Target, guanylate kinase from an unclassified Flavobacterium, possibly one domain of it: MTKKQSINIKATAMIRNDLYARYMGIDCRFWETDNFYVLQTEYNEKLLSKGFRKYDDIELKDKVYKNVTFSDMESAFEVRTFCKYKGFKFFVEILPHTGFCRIRPLSEAQIHFKNQEHHGYDPVYEVEESELEEIWEERKAIDGFVFDVDPLFYIKKDSSL
Starting binder, a nanobody numbered sequentially along the chain shown: QVQLVESGGGLVQAGGSLRLSCTASGRLFSFYDMAWFRQAPGKEREFLATVDWSFGDTYYMDSVKGRFTISRDKGKNTVYLQMDSLKPEDTAVYYCTATRGFFPFHQYWGQGTQVTVSS

In silico complex, binder last:
């Protein structure tokens, strides 16, 4: 569920749910403008020497950006983060700044809980990362871009036993 | 470039209905939240409703819940705000927004469309 004040939604560096492009071996968020694409990633002084720029806005001091062309990007893909919670797959939404993950049940979890509880609506849970059994990214191709990453990447794997 | 163009505003009598449209130019909307805001004279901009482009999930402020419906048409790159049971206090300039991630400068705003509700 999107928050009431959704214009300022924030995410931690661990949870990715966005479009990413690979540039010089770095995964950068990206978006298209009129004449170019904009790459954005975390501030790193070494990136300034590679043509990334700092933002003037103090609220963005931890980010850098670079305007690039399509051909500058090695590849691009969609990233969505999922988790296993109570044995079912959930989508991991953007964290509130308080550190809790918000998770959304997918088809299997939704059907299971509806059949047991007969709810008329989809719950969204707020949980700590420690309650999640597994966390992983699913990466998908974007039409027109090279897709050269693993489609499945585990952030946290079940280590029971 | 991403540009948002609102349409469908106008003058309507109290109790009437109006549907606003917002057409986006561009692509790659998979991770956008689309939203409607309004601004009445002398007041701050007020968030009204949002729809998640990918999942279609919606959220409404209490002031419009049950009267306003936000929706999107992926094929037309368009977001709608259906406004029913309009009241004079709904008079405002209505803005469509598209927000990507947590950075306000990645937020696109339309130029707005005037809605005037007369008694």
């Amino acid at each position: 569920m999107t928050k009431k004040q959704s214009i300022n939604i924030k995410a931690t560096a661990m949870i990715r749910n966005d479009l990413y492009a690979r540039y010089m071996g770095i995964d950068c968020r990206f978006w298209e403008t009129d004449n170019f694409y904009v790459l954005q990633t975390e501030y790193n002084e070494k990136l300034l020497s590679k043509g990334f720029r700092k933002y003037d806005d103090i609220e963005l001091k931890d980010k850098v950006y670079k305007n690039v062309t399509f051909s500058d990007m090695e590849s691009a893909f969609e990233v969505r983060t999922f988790c296993k919670y109570k044995g079912f797959k959930f989508f991991v939404e953007i964290l509130p700044h308080t550190g809790f993950c918000r998770i959304r049940p997918l088809s299997e979890a939704q059907i299971h809980f509806k059949n047991q509880e007969h709810h008329g609506y989809d719950p969204v849970y707020e949980v700590e990362e420690s309650e999640l059994e597994e966390i992983w990214e699913e990466r998908k191709a974007i039409d027109g871009f090279v897709f050269d990453v693993d489609p499945l990447f585990y952030i946290k794997k079940d280590s029971s036993l | 470039q991403v540009q948002l163009v609102e349409s469908g505003g106008g003058l309507v009598q109290a109790g009437g209905s109006l549907r606003l449209s917002c057409t986006a130019s561009g692509r790659l909307f998979s991770f956008y939240d689309m939203a409607w805001f309004r601004q009445a004279p002398g007041k701050e901009r007020e968030f009204l409703a949002t729809v998640d482009w990918s999942f279609g999930d919606t959220y409404y402020m209490d002031s419009v819940k049950g009267r306003f419906t936000i929706s999107r048409d992926k094929g037309k790159n368009t977001v709608y705000l259906q406004m029913d049971s309009l009241k004079p206090e709904d008079t405002a300039v209505y803005y469509c927004t598209a927000t990507r991630g947590f950075f306000p400068f990645h937020q696109y705003w339309g130029q707005g469309t005037q809605v005037t509700v007369s008694s």

Guanylate kinases transfer phosphate from ATP to GMP. The target surface considered here is built from strands and the loops beside them. The strands supply D18, L19, R29, F30, W31, E32, Q40, Y65, E78, R80, F91, E93 and R104; the loops supply N17, T33, D34, Y55, D57, L60, Y121, D122, I142, D143 and F145. It is a mixed surface: acids (D18, E32, E78, E93) alternate with arginines (R29, R80, R104), and greasy or aromatic residues (L19, W31, F91, I142) lie among them. A binder can therefore use both charge pairing and nonpolar packing, provided each falls in the right place.

Structures and outcomes alike are computed, not measured: each effect on binding is inferred from how a structure prediction model rates the modelled interface. The starting binder has no reliably predicted placement on the target, so its contacts cannot be read.

One variant of the starting binder combines four swaps: R27Y and F31N in CDR1, and F105S and H106E in CDR3. Together they remove a positive charge, replace two aromatic rings with small polar side chains, and add a negative charge. None of the original residues has a contact that can be assigned. It is this set of four whose consequences for binding are reported here: binding is predicted to worsen, and the starting binder remains the running best. The variant's placement is also uncertain, so the contacts do not explain the result, and the four effects cannot be separated.

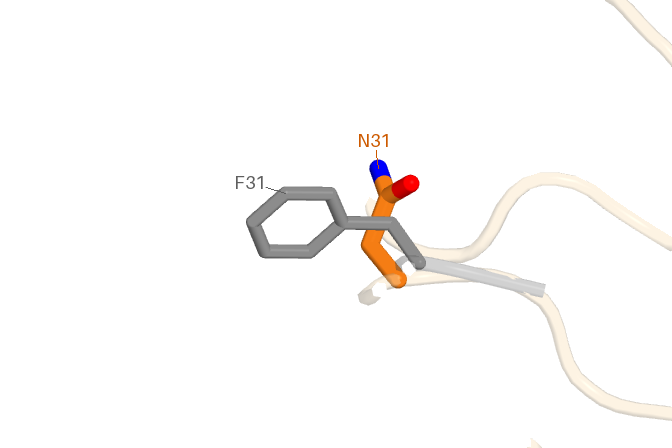
Close-up of F31N with the old side chain in gray and the new one in orange; target residues are blue wherever they are drawn, but none is close enough to appear here. The close-ups each come from a single predicted structure, whose polar contacts are dashed; the text counts only contacts that most of the models share.

Another variant of the starting binder carries S54E in CDR2 with F102G, F103D and Q107I in CDR3. Two bulky aromatic residues give way to a glycine and an acid, a serine becomes an acid, and a polar glutamine becomes a greasy isoleucine. The old residues again have no readable contacts. Per the model, this combination probably boosts affinity for the target, and it becomes the running best. The interface can now be read. E54 forms a salt bridge with target R80, the backbone of G102 hydrogen-bonds to Q40, and D103 packs against W31, while I107 has no lasting contact with the target. The pairing of opposite charges between E54 and R80 is a likely contributor, but the four swaps arrive together and none can be credited alone.

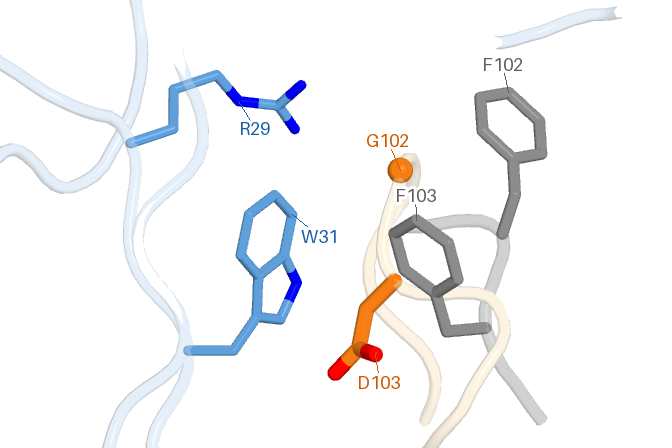
Close-up of F102G and F103D, with target residues R29 and W31.

Four swaps are made next on the running best: F31K in CDR1, D57L in CDR2, and G102L and Y108R in CDR3. Before the change, F31 packs against target residues N17, D18, L19, E78 and R80; D57 forms a salt bridge with R104; the G102 backbone hydrogen-bonds to Q40; and the Y108 side chain hydrogen-bonds to the backbone of E32. If these four swaps were made, binding of this binder to the target would probably be severely compromised. The running best is unchanged. The variant has no dependable placement, so no replacement contacts can be named. One plausible factor is that leucine at 57 has no charge with which to pair with R104, though the other three swaps may matter as much.

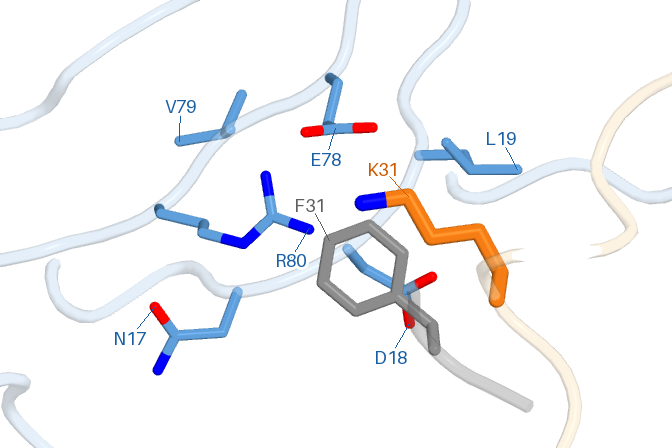
Close-up of F31K, with target residues N17, D18, L19, E78, V79 and R80.

R100F is a single swap in CDR3. In the running best, R100 forms a salt bridge with target D18, packs against L19 and W31, and uses its side chain to hydrogen-bond to the backbone of F30. It also sits near R29, a like charge that should be mildly unfavorable. Computationally, the binder carrying R100F bound far less favorably than the running best, which stays in place. The predicted placement is lost. Phenylalanine could in principle still pack, but it has no charge to offer D18, and that is the likely reason for the drop.

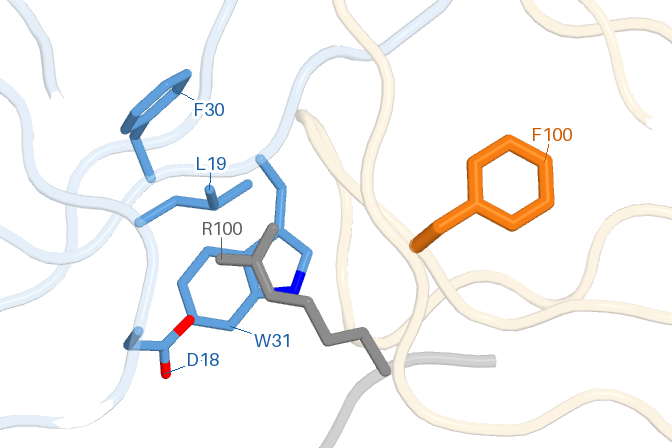
Close-up of R100F, with target residues D18, L19, F30 and W31.

A further variant joins F31L in CDR1 to R100K, G101R and D103Y in CDR3. The residues being replaced are all in contact with the target: F31 packs against N17, D18, L19, E78 and R80; R100 pairs with D18 and reaches L19, W31 and the backbone of F30; the G101 backbone hydrogen-bonds to R29; and D103 packs against W31. It is these four swaps whose consequences for binding are reported here: binding is predicted to worsen by a wide margin, and the running best is kept. No trustworthy contacts remain to be read. Arginine at 101 would bring a positive charge close to the target's own R29, a probable source of repulsion. The set does not show whether lysine at 100 or leucine at 31 would be tolerated alone.

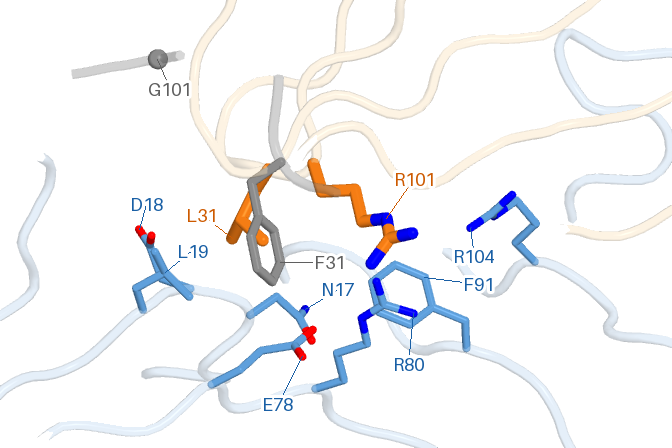
Close-up of F31L and G101R, with target residues N17, D18, L19, E78, R80, F91 and R104.

The variant with S30E in CDR1, F55L in CDR2, and G101Y and D103V in CDR3 also alters four contacting residues. S30 hydrogen-bonds to target R80, F55 packs against F91 and R104, the G101 backbone hydrogen-bonds to R29, and D103 packs against W31. Per the model, the combination probably lowers affinity for the target, and by a large amount; the running best stands. The modelled complex is too uncertain for any new contact to be assigned. Tyrosine is far larger than glycine, so crowding at 101 may contribute, but the swaps are not tested separately.

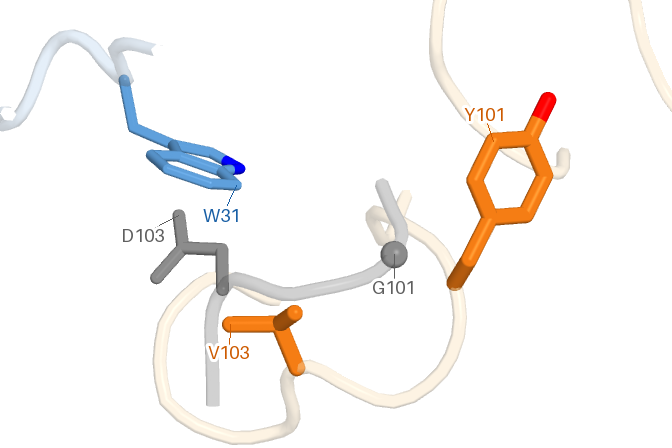
Close-up of G101Y and D103V, with target residue W31.

F31N is now made alone, this time on the running best. F31, in CDR1, packs against target N17, D18, L19, E78 and R80. If F31N were made, binding of this binder to the target would probably be badly compromised, so F31 is retained. The model no longer places the binder with confidence. Since this is the only change, the loss belongs to it: asparagine is small and polar, and probably cannot replace the broad nonpolar surface of the phenylalanine ring.

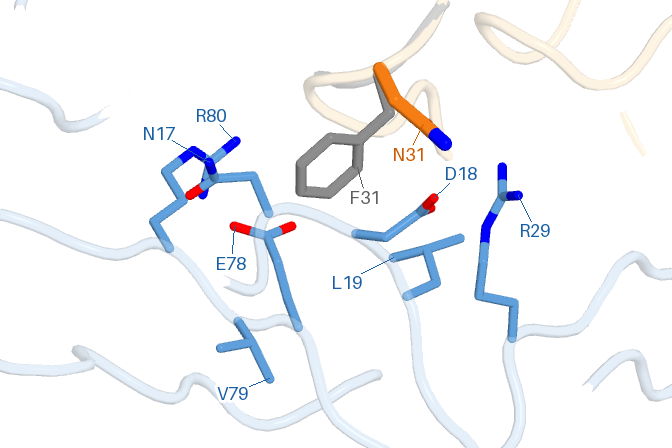
Close-up of F31N, with target residues N17, D18, L19, R29, E78, V79 and R80.

F31T tests threonine at the same CDR1 position, where F31 covers N17, D18, L19, E78 and R80 of the target. Computationally, the binder carrying F31T bound much less favorably than the running best, and the swap is not carried forward. Here too the interface cannot be read after the change. Threonine, like asparagine, is smaller than phenylalanine and has no aromatic ring, so lost packing is again the likely cause.

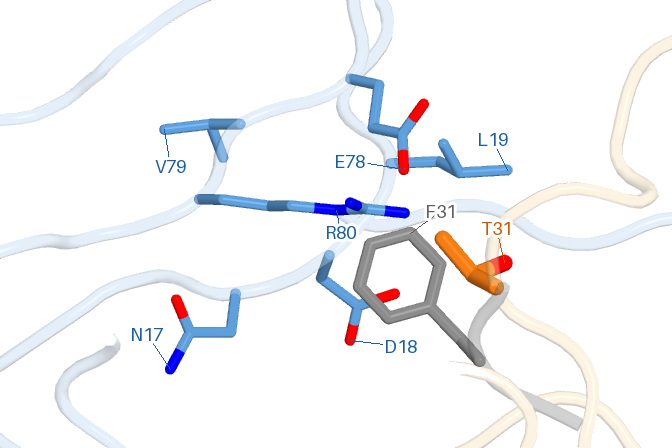
Close-up of F31T, with target residues N17, D18, L19, E78, V79 and R80.

The next combination is L28R and F31Y in CDR1, F55N in CDR2 and Y108G in CDR3. L28 packs against target L19 and I142, F31 against N17, D18, L19, E78 and R80, and F55 against F91 and R104, while the Y108 side chain hydrogen-bonds to the backbone of E32. It is this four-part change whose consequences for binding are reported here: binding is predicted to worsen, and the running best remains. The variant yields no reliable set of contacts. Arginine at 28 places a charge where a nonpolar side chain had met L19 and I142, a plausible cost. Tyrosine keeps an aromatic ring at 31, but its own effect is hidden by the other swaps.

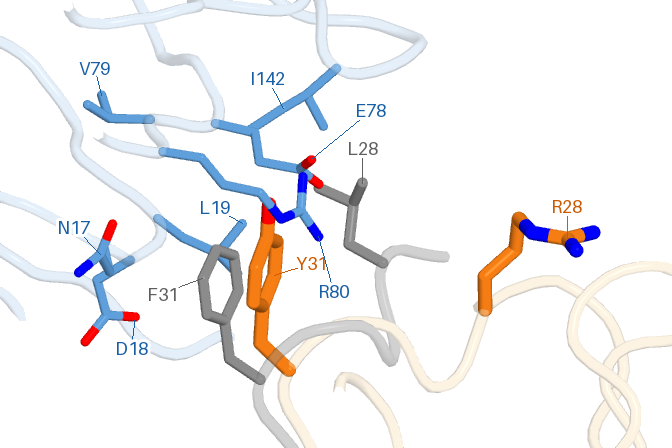
Close-up of F31Y and L28R, with target residues N17, D18, L19, E78, V79, R80 and I142.

L28F exchanges one nonpolar CDR1 residue for a larger, aromatic one. L28 packs against target L19 and I142. Per the model, L28F probably boosts affinity for the target, and the variant becomes the running best. Yet F28 shows no persistent contact with the target in this model, so the contacts do not explain the gain. All that can be said is that the swap keeps the position nonpolar.

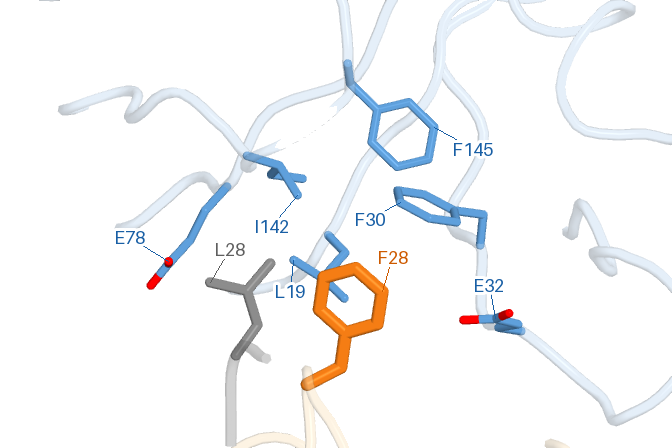
Close-up of L28F, with target residues L19, F30, E32, E78, I142 and F145.

Y32F, also in CDR1, removes only a hydroxyl group. Y32 has no lasting contact with the target in the running best. If Y32F were made, binding of this binder to the target would probably be compromised, and Y32 is kept. F32 makes no steady contact either, but elsewhere the binder's first residue, Q1, no longer packs against target E32. The hydroxyl may therefore act indirectly, by supporting the binder's own shape, though the contacts do not prove it.

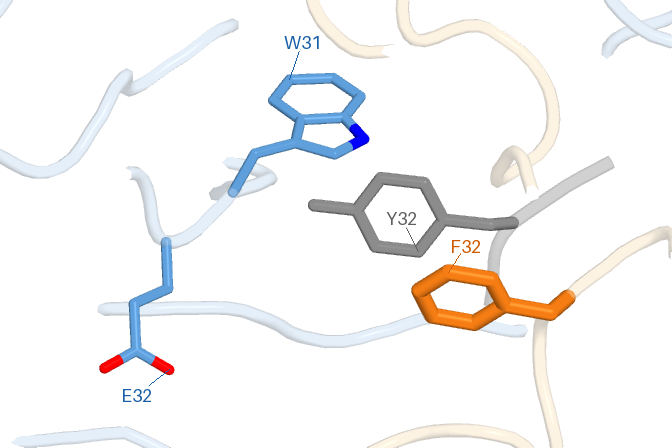
Close-up of Y32F, with target residues W31 and E32.

D57T changes an acid in CDR2 to a small, neutral, polar residue. D57 forms a salt bridge with target R104. Computationally, the binder carrying D57T bound unfavorably compared with the running best, which is retained. T57 still hydrogen-bonds to R104, but the charge pairing is gone, and so is the packing of Q1 against E32. The likely lesson is that a hydrogen bond alone does not fully replace the attraction between opposite charges here.

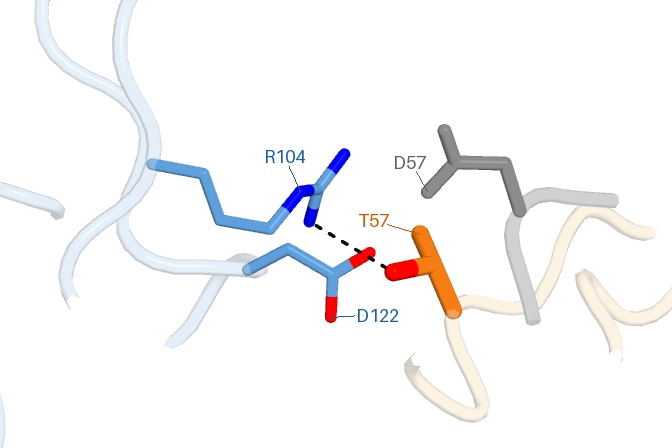
Close-up of D57T, with target residues R104 and D122.

F28Y adds a hydroxyl to the CDR1 phenylalanine at 28, which has no steady target contact in the running best. It is F28Y whose consequences for binding are reported here: binding is predicted to worsen, and F28 stays. The contacts point the other way. Y28 packs against target L19 and I142 and its side chain hydrogen-bonds to the backbone of D143, while the binder's H106 gains packing against T33. The contacts therefore leave the result unexplained, and show that a longer list of contacts need not mean a better predicted binder.

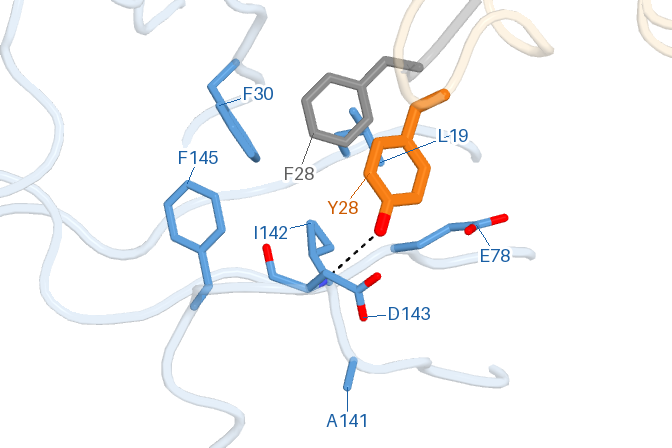
Close-up of F28Y, with target residues L19, F30, E78, A141, I142, D143 and F145.

R100E reverses the charge at the CDR3 position that pairs with target D18. R100 also packs against W31, hydrogen-bonds through its side chain to the backbone of F30, and lies near the like-charged R29. Per the model, R100E probably lowers affinity for the target, by a large amount, and R100 is retained. The predicted placement becomes unreliable. Glutamate would set a negative charge against D18, so repulsion in place of attraction is the likely reason; its potential attraction to R29 evidently does not compensate in the prediction.

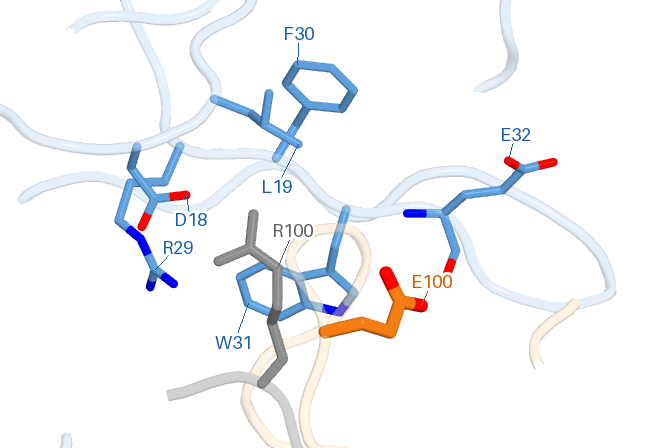
Close-up of R100E, with target residues D18, L19, R29, F30, W31 and E32.

F29L replaces an aromatic CDR1 residue with a smaller nonpolar one. F29 has no steady contact with the target. If F29L were made, binding of this binder to the target would probably be improved, and the variant becomes the running best. L29 does not make lasting contact either, but the backbone of Q1 gains a hydrogen bond to target D34. The benefit may come from a small adjustment within the binder, although the contacts only hint at this.

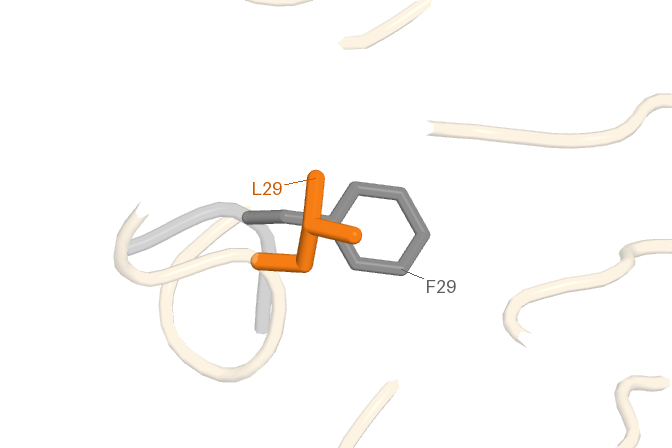
Close-up of F29L; no target residue is close enough to be drawn.

This F29L variant is the overall best, and is predicted to bind far better than the starting binder. It differs from the start by L28F, F29L, S54E, F102G, F103D and Q107I: QVQLVESGGGLVQAGGSLRLSCTASGRFLSFYDMAWFRQAPGKEREFLATVDWEFGDTYYMDSVKGRFTISRDKGKNTVYLQMDSLKPEDTAVYYCTATRGGDPFHIYWGQGTQVTVSS

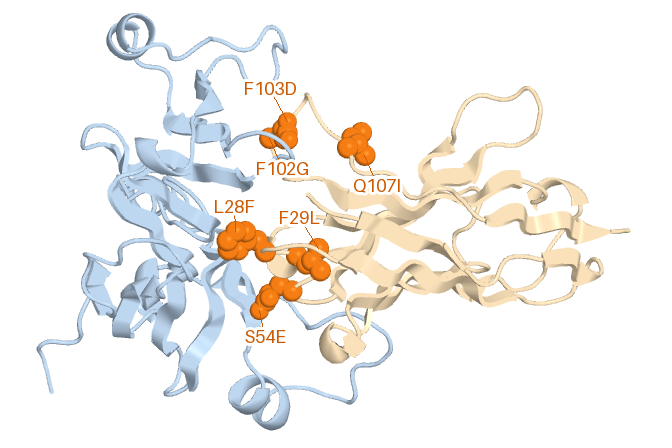
The whole final complex, with the target in pale blue, the binder in pale orange, and the side chains that differ from the start shown as orange spheres.

In its confidently modelled interface, the predictions favor a large aromatic residue at 31, where phenylalanine packs against target D18, L19, E78 and R80. Asparagine and threonine each fail there alone; lysine, leucine and tyrosine appear only in losing combinations, so their separate effects are unknown. Position 100 favors arginine, which pairs with D18 and packs against W31. Losing the charge or reversing it is strongly disfavored, while lysine is untested alone.

In CDR2, the predictions favor acids facing the target's arginines: E54 toward R80 and D57 toward R104. The evidence is firmer for D57, since threonine there is worse by itself, whereas E54 arrived with other swaps. F55 packs against F91 and R104, and its replacements lose only in company. In CDR3, the backbones of G101 and G102 hydrogen-bond to R29 and Q40, and D103 contacts W31. Larger residues at the glycines are best treated with caution, though no single swap proves the point. P104 and F105 add packing against Y55, with L60 and Y65 alongside.

CDR1 also rewards attention to residues with little steady contact. Phenylalanine is favored over both leucine and tyrosine at 28, leucine over phenylalanine at 29, and tyrosine over phenylalanine at 32. Overall, the predictions favor a binder that sets positive charge against D18, negative charge against R80 and R104, and an aromatic ring over the L19 patch, and that avoids small polar residues at 31 and an acid at 100.